Reading the interface of a minibinder against chorismate mutase

The starting design is a 76-residue minibinder that sits edge to edge with a strand of its target, chorismate mutase from Bacilli.

Target sequence: MTRGVRGATTIQENNAEEIVLRTEELVKAMVEQNNIKSDDVSHVFISVTKDVTDGFPAKALRKIDDSWKYVPVMCMTEIDVPDSLAKCIRVMMVIRTDKTQQEINHVFHNNAVKLRPDLLQKDGE

Starting binder: GSKYDVDATYDYEGNWLYVVETAEKNGIDFAMEQYIPLGDIEPEDLSEEQLEEYIDMAIELFEAMVDEYLDWAANR

The predicted pose of the binder on its target:
């Protein structure tokens, strides 16, 4: 079964080192909290807001361990929407898993806690 | 610009071809980074034909992922 695992974080400064560091922290937490093995990952999408430009966040996946170099990663920019969360990095991992949608642990760090699923999605709505 | 731009370089630290693809589609800027392991092929032994094949495969994957992302976005 293929499912998406979502993560999001924010940075303080548009700085390549921080972009990679915060993305690394986020993706390691996503991997740990969902027991993800790189062999079970089909691919990864990373989106950034337009104010995140100094570095390539995909580098963070290579810091998990060497096996992640085989996982395809694509980055994209988000359309600039007024009042949206600034300096935001979002990650979607597409994984093969036996977990249900409710068993997937989506991860939100720093100011991205405003994006938590319990604040955006409600059953029966 | 063109619909796709691609840049490829050798990464001697890991012995792979490092490929970066960029494109704009539907108002979204896409960038993809791929590491293609060369195995036992030394950089000076990589033929022009092998290089073209690796780049073509990288572009095909990039195009497929762009289409997948756009399909997901349309179905939200």
């Amino acid at each position: 079964m293929t499912r998406g695992v979502r993560g999001a974080t924010t940075i303080q400064e548009n700085n390549a080192e921080e972009i990679v560091l915060r993305t690394e922290e986020l993706v390691k937490a996503m991997v740990e909290q969902n027991n993800i093995k790189s062999d079970d990952v089909s691919h990864v999408f990373i989106s950034v807001t337009k104010d995140v430009t100094d570095g390539f966040p995909a580098k963070a996946l290579r810091k998990i361990d060497d096996s992640w170099k085989y996982v395809p990663v694509m980055c994209m920019t988000e359309i600039d929407v007024p009042d949206s969360l600034a300096k935001c990095i979002r990650v979607m991992m597409v994984i093969r898993t036996d977990k249900t949608q409710q068993e997937i642990n989506h991860v939100f760090h720093n100011n991205a806690v405003k994006l938590r699923p319990d604040l955006l999605q409600k059953d029966g709505e | 610009g063109s619909k796709y731009d691609v840049d490829a370089t050798y990464d001697y630290e890991g012995n792979w071809l490092y490929v970066v693809e960029t494109a704009e589609k539907n108002g979204i800027d896409f960038a993809m980074e791929q590491y293609i392991p060369l195995g036992d092929i030394e950089p000076e032994d990589l033929s022009e034909e092998q290089l073209e094949e690796y780049i073509d495969m990288a572009i095909e994957l990039f195009e497929a992922m762009v289409d997948e992302y756009l399909d997901w976005a349309a179905n939200r």

All structures and binding outcomes here come from computation, and none is measured.

The binder's third strand pairs with the target through backbone hydrogen bonds, binder D29 to target T77 and binder A31 to target C75. Farther along, binder Y35 and P37 reach target R62 and Y70. The binder's helix lies across a largely nonpolar surface formed by target H43, F45, P72, M74 and M76. Each step edits the binder and is compared with the parent sequence, meaning the best design so far.

Step 1. How does binding shift, if at all, with F62L? Prediction: it shifts upward. The phenylalanine at this helix position rests against target M74, which the smaller leucine only grazes. Elsewhere, binder E33 gains a backbone hydrogen bond to target V73 and binder W16 reaches target Y70, while binder D29 and M32 lose some packing. Removing bulk may let the strands settle together more closely. F62L enters the parent sequence.

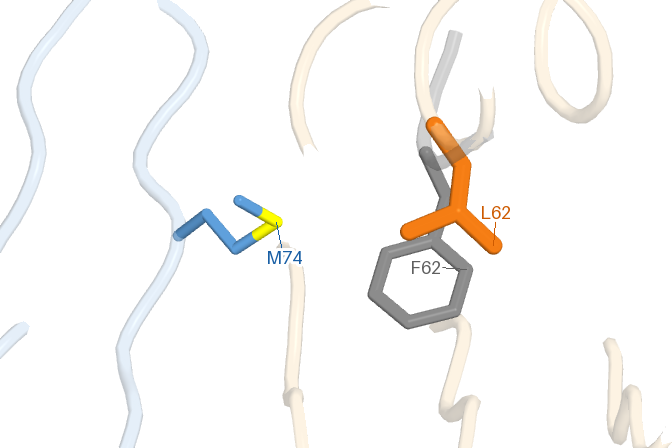
F62L beside target M74, with the old side chain in gray, the new one in orange and the target's residues in blue. Throughout, dashed lines are the polar contacts of just the one model drawn; the text follows the consensus of the predictions, so the two can differ.

Step 2. Is P37Y worth pursuing for binding? Prediction: no, it is expected to bind far worse. Binder P37, on the third strand, lies against target Y70. The tyrosine variant cannot be placed reliably on the target, so its contacts are unknown. Proline's compact ring or its restraint on the backbone may matter here. P37 stays.

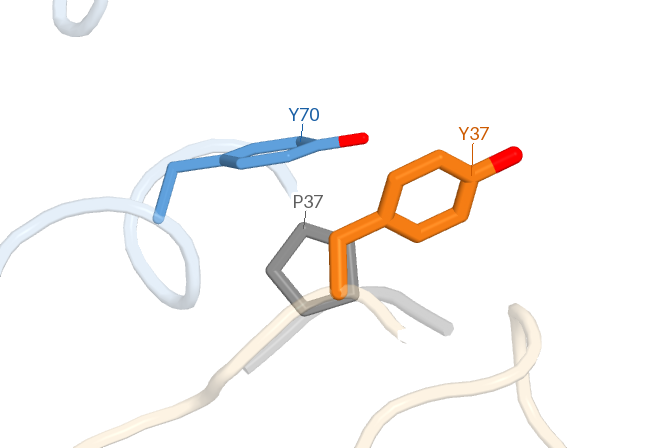
P37Y near target Y70, with the variant laid onto the earlier design's pose.

Step 3. For Y69L, in which direction does binding change? Prediction: sharply downward. From the binder's helix, Y69 covers target F45 and M76, and with leucine no dependable binding arrangement emerges. A broad aromatic ring plausibly spans these nonpolar side chains in a way that a shorter, branched one cannot. The edit is discarded.

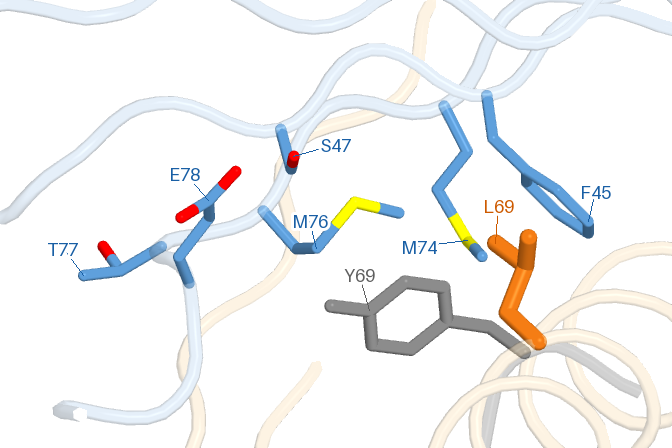
Y69L near target F45, M74 and M76, with the variant laid onto the earlier design's pose.

Step 4. Suppose V66I is introduced: what happens to binding? Prediction: it stays about where it is. Valine and isoleucine at this helix position both lean on target M74. The extra carbon finds no new partner, so either branched side chain seems adequate. The parent sequence keeps V66.

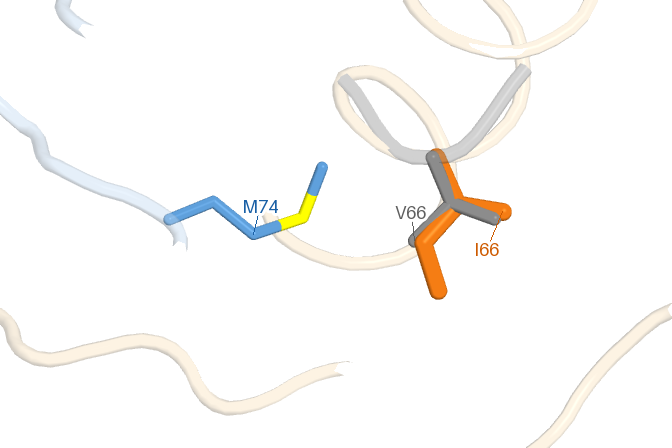
V66I beside target M74.

Step 5. What is the likely effect of P37D? Prediction: a loss in binding. Where the binder's proline sits snugly against target Y70, aspartate makes only glancing contact. A charged group is a poor partner for an aromatic face, but since tyrosine also fares badly here, proline's particular shape may be what counts. P37 stays.

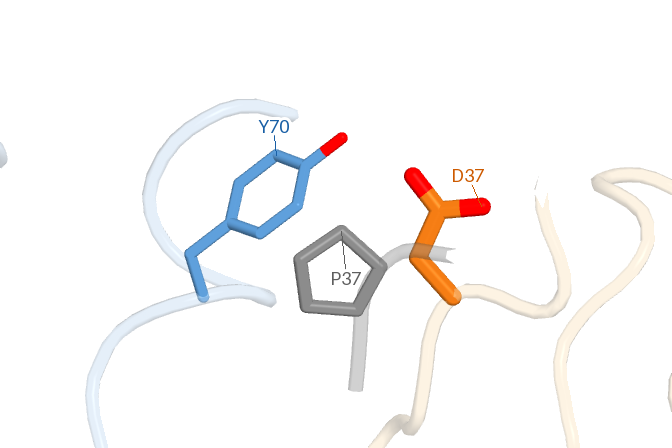
P37D beside target Y70.

Step 6. Would you keep A31Y or drop it? Prediction: keep it, as modelled binding improves. In the parent sequence, this third-strand alanine offers just its backbone hydrogen bonding to target C75. Tyrosine preserves that and adds side-chain contact with target F56 and C75, while binder E33 gives up its contact with F56. The ring probably covers nonpolar surface that a methyl group leaves open. A31Y is carried forward.

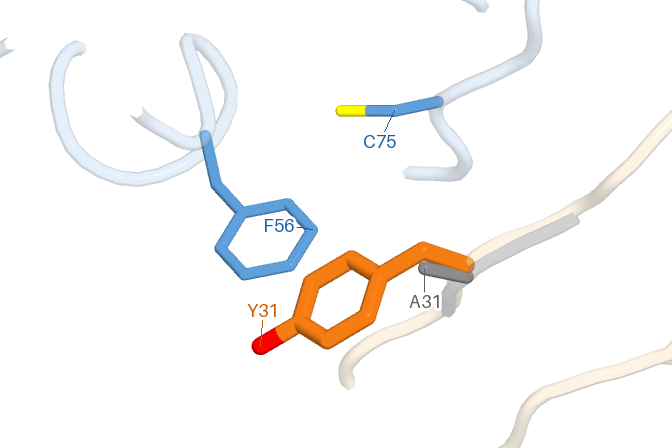
A31Y with target F56 and C75.

Step 7. How does binding shift, if at all, with Y31F and R76D together? Prediction: it shifts far downward. Binder F31 still meets target F56 and bonds to the backbone of target C75, but no longer nestles against C75. The binder's last residue, 76, has no lasting target contact as arginine or aspartate. A salt bridge from binder D11 to target K69 disappears, as does the backbone bond from binder E33 to target V73. Neither edit can be blamed individually, and neither is kept.

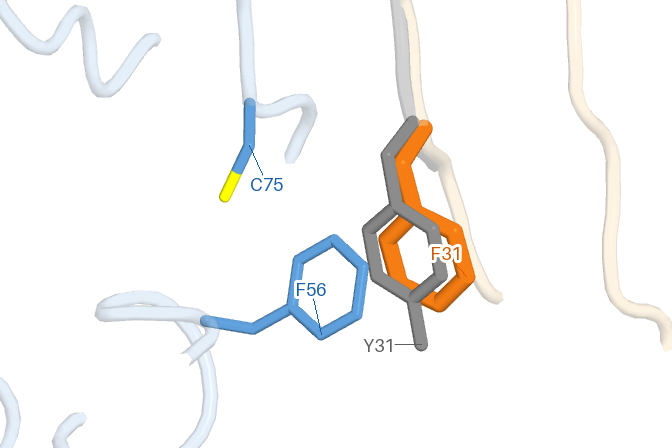
Y31F with target F56 and C75.

Step 8. Is D11E worth pursuing? Prediction: not for binding, which is essentially unchanged. Binder D11, on the first strand, forms a salt bridge with target K69, whereas the longer glutamate holds no consistent contact. That bridge therefore seems to contribute little, as is common for charge pairs exposed to water. The parent sequence keeps D11.

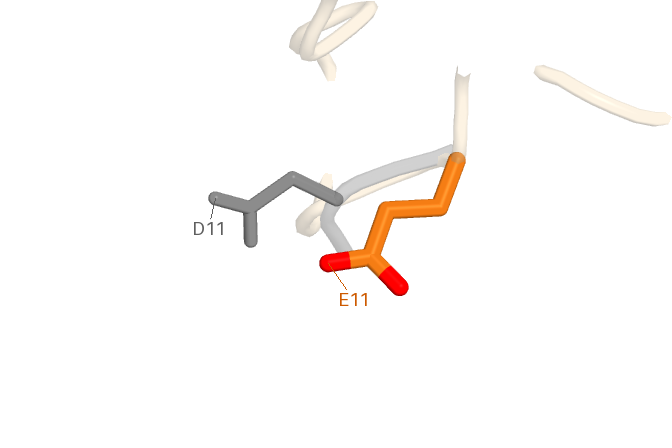
D11E, with the old binder laid onto the new pose and no target residue close enough to draw.

Step 9. For V20E with W72M, in which direction does binding change? Prediction: upward. On the binder's second strand, V20 has no regular partner, but glutamate forms a salt bridge with target K59. On the helix, replacing tryptophan with flexible methionine trades contact with target M92 for contact with target F45. Binder D29 also gains a backbone bond to target T77 and binder M32 regains target P72, though binder E33 loses its bond to target V73. Charge pairing, a better nonpolar fit or both could explain the gain. Both edits are carried forward.

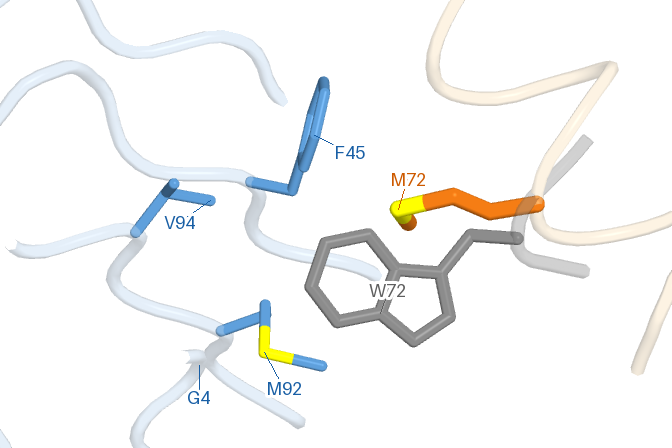
W72M with target F45 and M92 among the surrounding residues.

Step 10. Suppose D11S and Y31F are introduced together: what happens to binding? Prediction: it holds roughly steady. Binder D11 only brushes target K69 by now, and serine has no persistent contact. Binder F31 loses the tyrosine's hydrogen bond to target K59 but retains the contacts with target F56 and C75. The ring thus appears more important than its hydroxyl. This also casts suspicion on R76D in step 7, although the parent sequence differs. Neither edit is adopted.

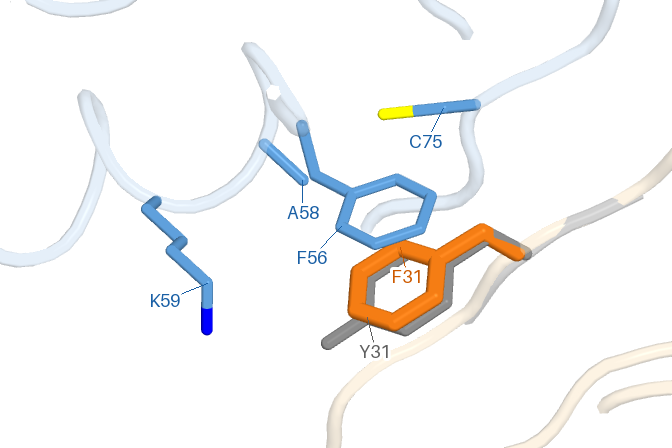
Y31F with target F56, A58, K59 and C75.

Step 11. What is the likely effect of combining I28M, M32T and E33S? Prediction: a large loss in binding. All lie on the binder's third strand. In the parent sequence, I28 meets target M76, M32 meets target P72 and M74, and E33 forms salt bridges with target K59 and R62. The variant has no trustworthy modelled placement. Threonine shortens a nonpolar side chain and serine removes a charge, so there are several possible causes. All three edits are discarded.

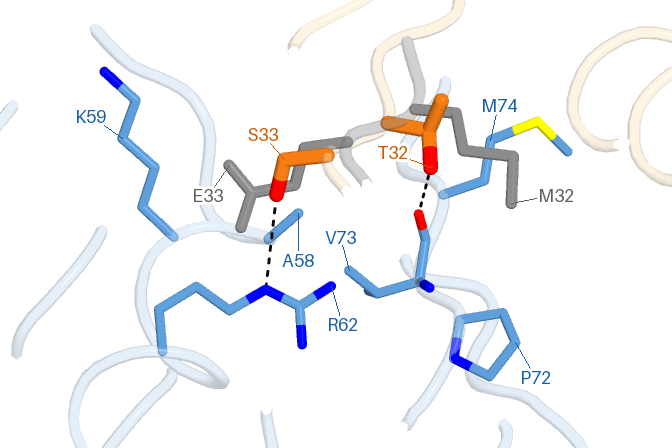
E33S and M32T with target K59, R62, P72 and M74 among the surrounding residues.

Step 12. Would you keep or drop the variant with Y18F, E33L and P37L? Prediction: drop it, as modelled binding suffers badly. The edits remove the hydroxyl by which binder Y18, on the second strand, bonds to target K59, the charge of binder E33 facing target K59 and R62, and the proline against target Y70. How the variant would sit is uncertain. Stripping polar partners from a positive patch could be costly, but so could replacing P37, as earlier steps suggest. The parent sequence stands.

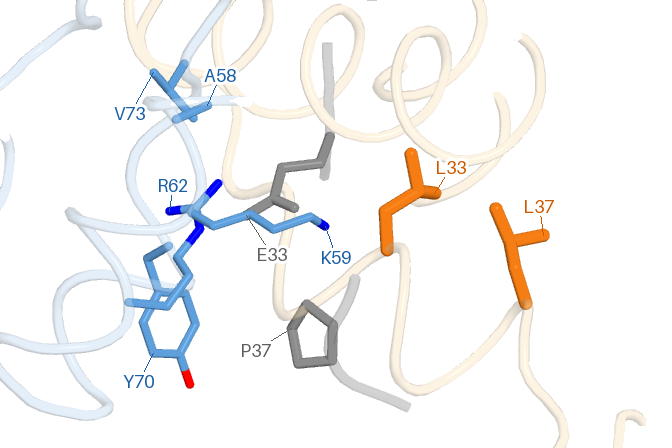
E33L and P37L near target K59, R62 and Y70, with the variant laid onto the earlier design's pose.

Step 13. How does binding shift, if at all, with D11E, E33D and V66I? Prediction: it shifts upward. The shorter binder D33 gives up the salt bridge to target K59 but keeps its salt bridge, hydrogen bond and packing with target R62. Binder E11 has no stable partner, and binder I66 meets target M74 as valine does. Nearby, binder M32 gains target V73 and binder L62 closes on M74, while binder E68 loses target H43. D11E and V66I each changed little alone, which points toward E33D, but the edits may work in combination. All three are carried forward.

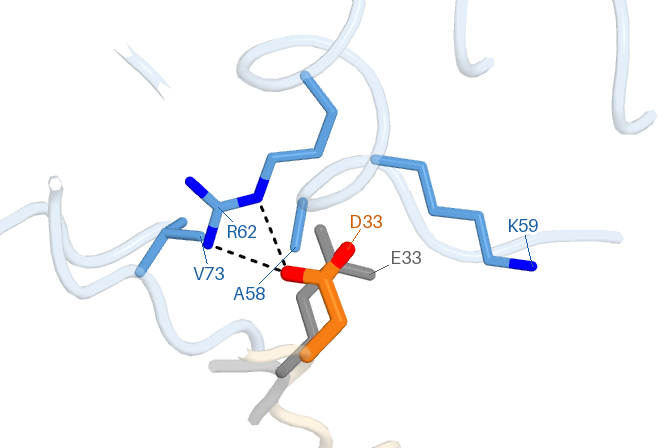
E33D with target A58, K59, R62 and V73.

Step 14. Is M32L worth pursuing for binding? Prediction: no, it is expected to bind worse. On the third strand, binder M32 stretches over target P72, V73 and M74, whereas leucine reaches only M74. Binder M65 also loses P72 and V73, and new hydrogen bonds to target V73 and H43 do not make up the difference. Methionine's long, unbranched chain seems to fit this surface better than a branched one of similar size. M32 stays.

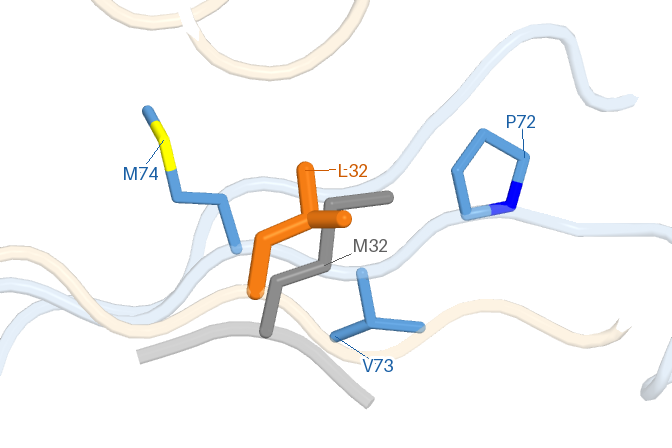
M32L with target P72, V73 and M74.

Step 15. For Q34E, in which direction does binding change? Prediction: no clear change either way. Although binder position 34 lies on the third strand, neither glutamine nor glutamate engages the target consistently. An added negative charge apparently offers little without a partner in reach. The parent sequence keeps Q34.

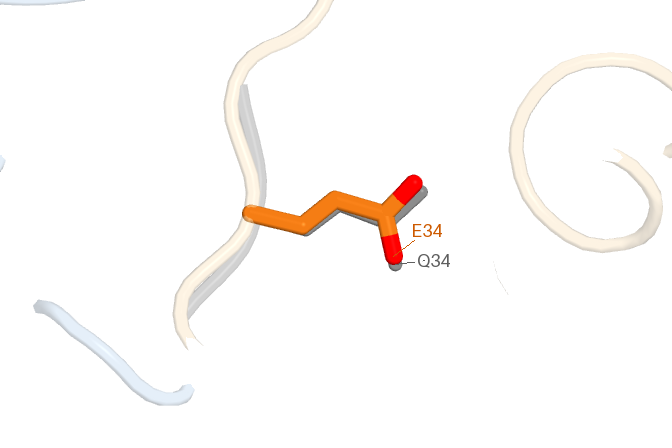
Q34E, with no target residue close enough to draw.

Step 16. Suppose Y31D is introduced: what happens to binding? Prediction: it decreases. Binder Y31 lies against target F56, A58 and C75. Aspartate retains the F56 contact and backbone bonding to C75 but loses the remaining packing. Among other rearrangements, the salt bridge from binder E20 to target K59 disappears. As with alanine, a small side chain probably covers too little here, and the charge may add a penalty. Y31 stays.

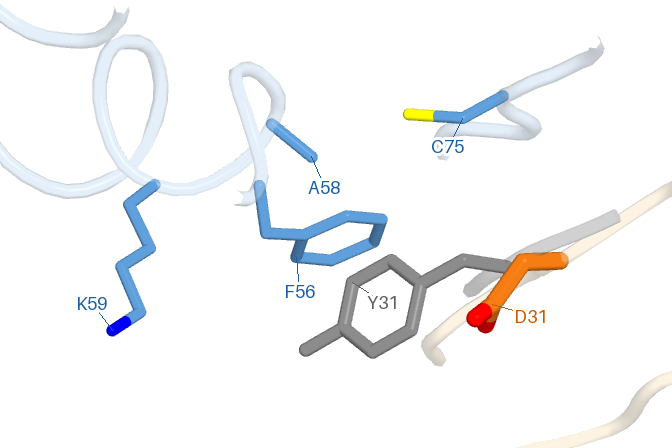
Y31D with target F56, A58, K59 and C75.

Step 17. What is the likely effect of A8V with N26Q? Prediction: no real change in binding. Binder position 8 is on the first strand and position 26 is in a loop. Neither has sustained contact with the target before or after these conservative edits, which fits the flat result. Neither edit is adopted.

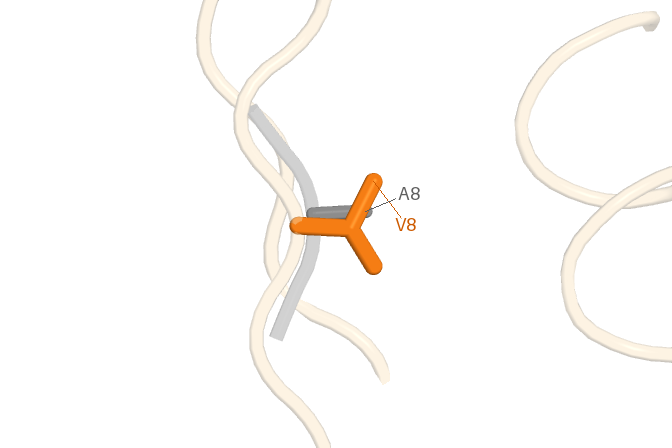
A8V, with no target residue close enough to draw.

Step 18. Would you keep M65E or drop it? Prediction: drop it, as modelled binding falls steeply. From the binder's helix, M65 touches target H43, F45, P72, V73 and M74, while glutamate retains only M74. Binder M32 and L61 also lose target P72, and binder E68 loses target F45. A charge in the middle of this nonpolar cluster is likely costly to bury and seems to loosen its neighbours. M65 stays.

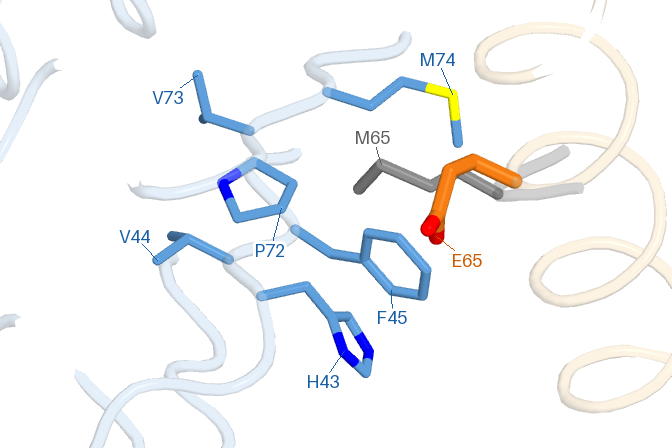
M65E with target H43, F45, P72, V73 and M74 among the surrounding residues.

Step 19. How does binding shift, if at all, with W16F? Prediction: it hardly shifts. On the second strand, binder W16 rests against target K69 and Y70, and phenylalanine keeps only Y70. The smaller ring seems sufficient, again suggesting that contact with K69 adds little. The parent sequence keeps W16.

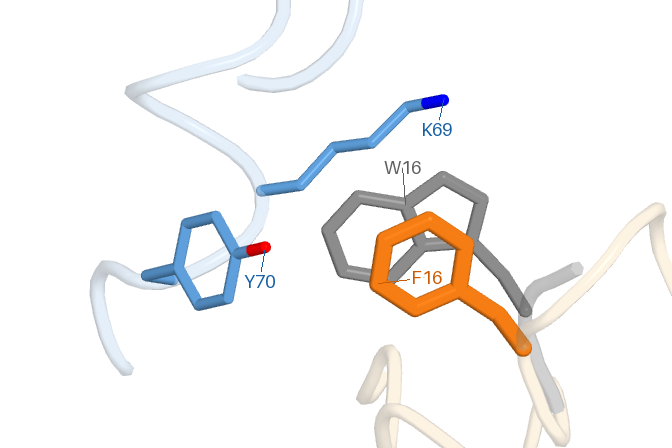
W16F with target K69 and Y70.

The best design overall comes from step 13 and carries D11E, V20E, A31Y, E33D, F62L, V66I and W72M. It is predicted to bind far better than the starting design, and its interface is modelled with confidence.

Final binder: GSKYDVDATYEYEGNWLYVEETAEKNGIDFYMDQYIPLGDIEPEDLSEEQLEEYIDMAIELLEAMIDEYLDMAANR

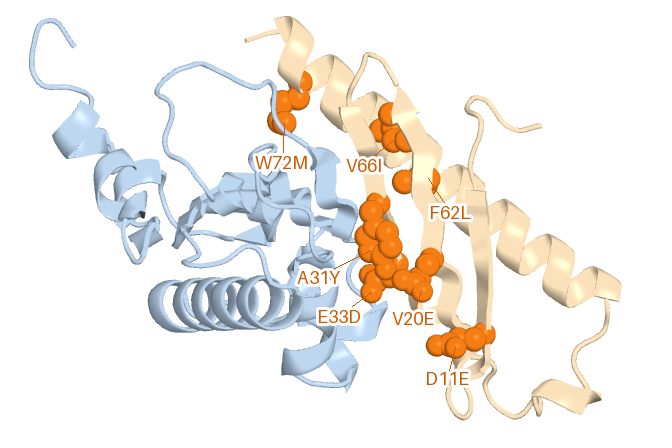
The whole final complex, with the target in pale blue, the binder in pale orange and side chains that differ from the start as orange spheres.

For this target, the predictions favor a binder strand paired with the backbone at target C75 and T77, surrounded by well-fitted nonpolar side chains. On that strand, they favor an aromatic ring at binder position 31 over target F56 and C75, methionine at 32 across target P72 to M74, and proline at 37 against target Y70. On the binder's helix, they favor methionine at 65 and tyrosine at 69 over the surface around target F45, M74 and M76. Leucine is preferred to phenylalanine at 62, and valine or isoleucine serves at 66.

Acidic residues at binder positions 20 and 33, facing target K59 and R62, also belong to the favored design, as does methionine at 72, though each is tested only alongside other edits. Extra contact with target K69 appears to offer little. The predictions weigh against putting a charge at binder 31, 37 or 65, enlarging 37 to tyrosine, and substituting leucine at 32 or 69.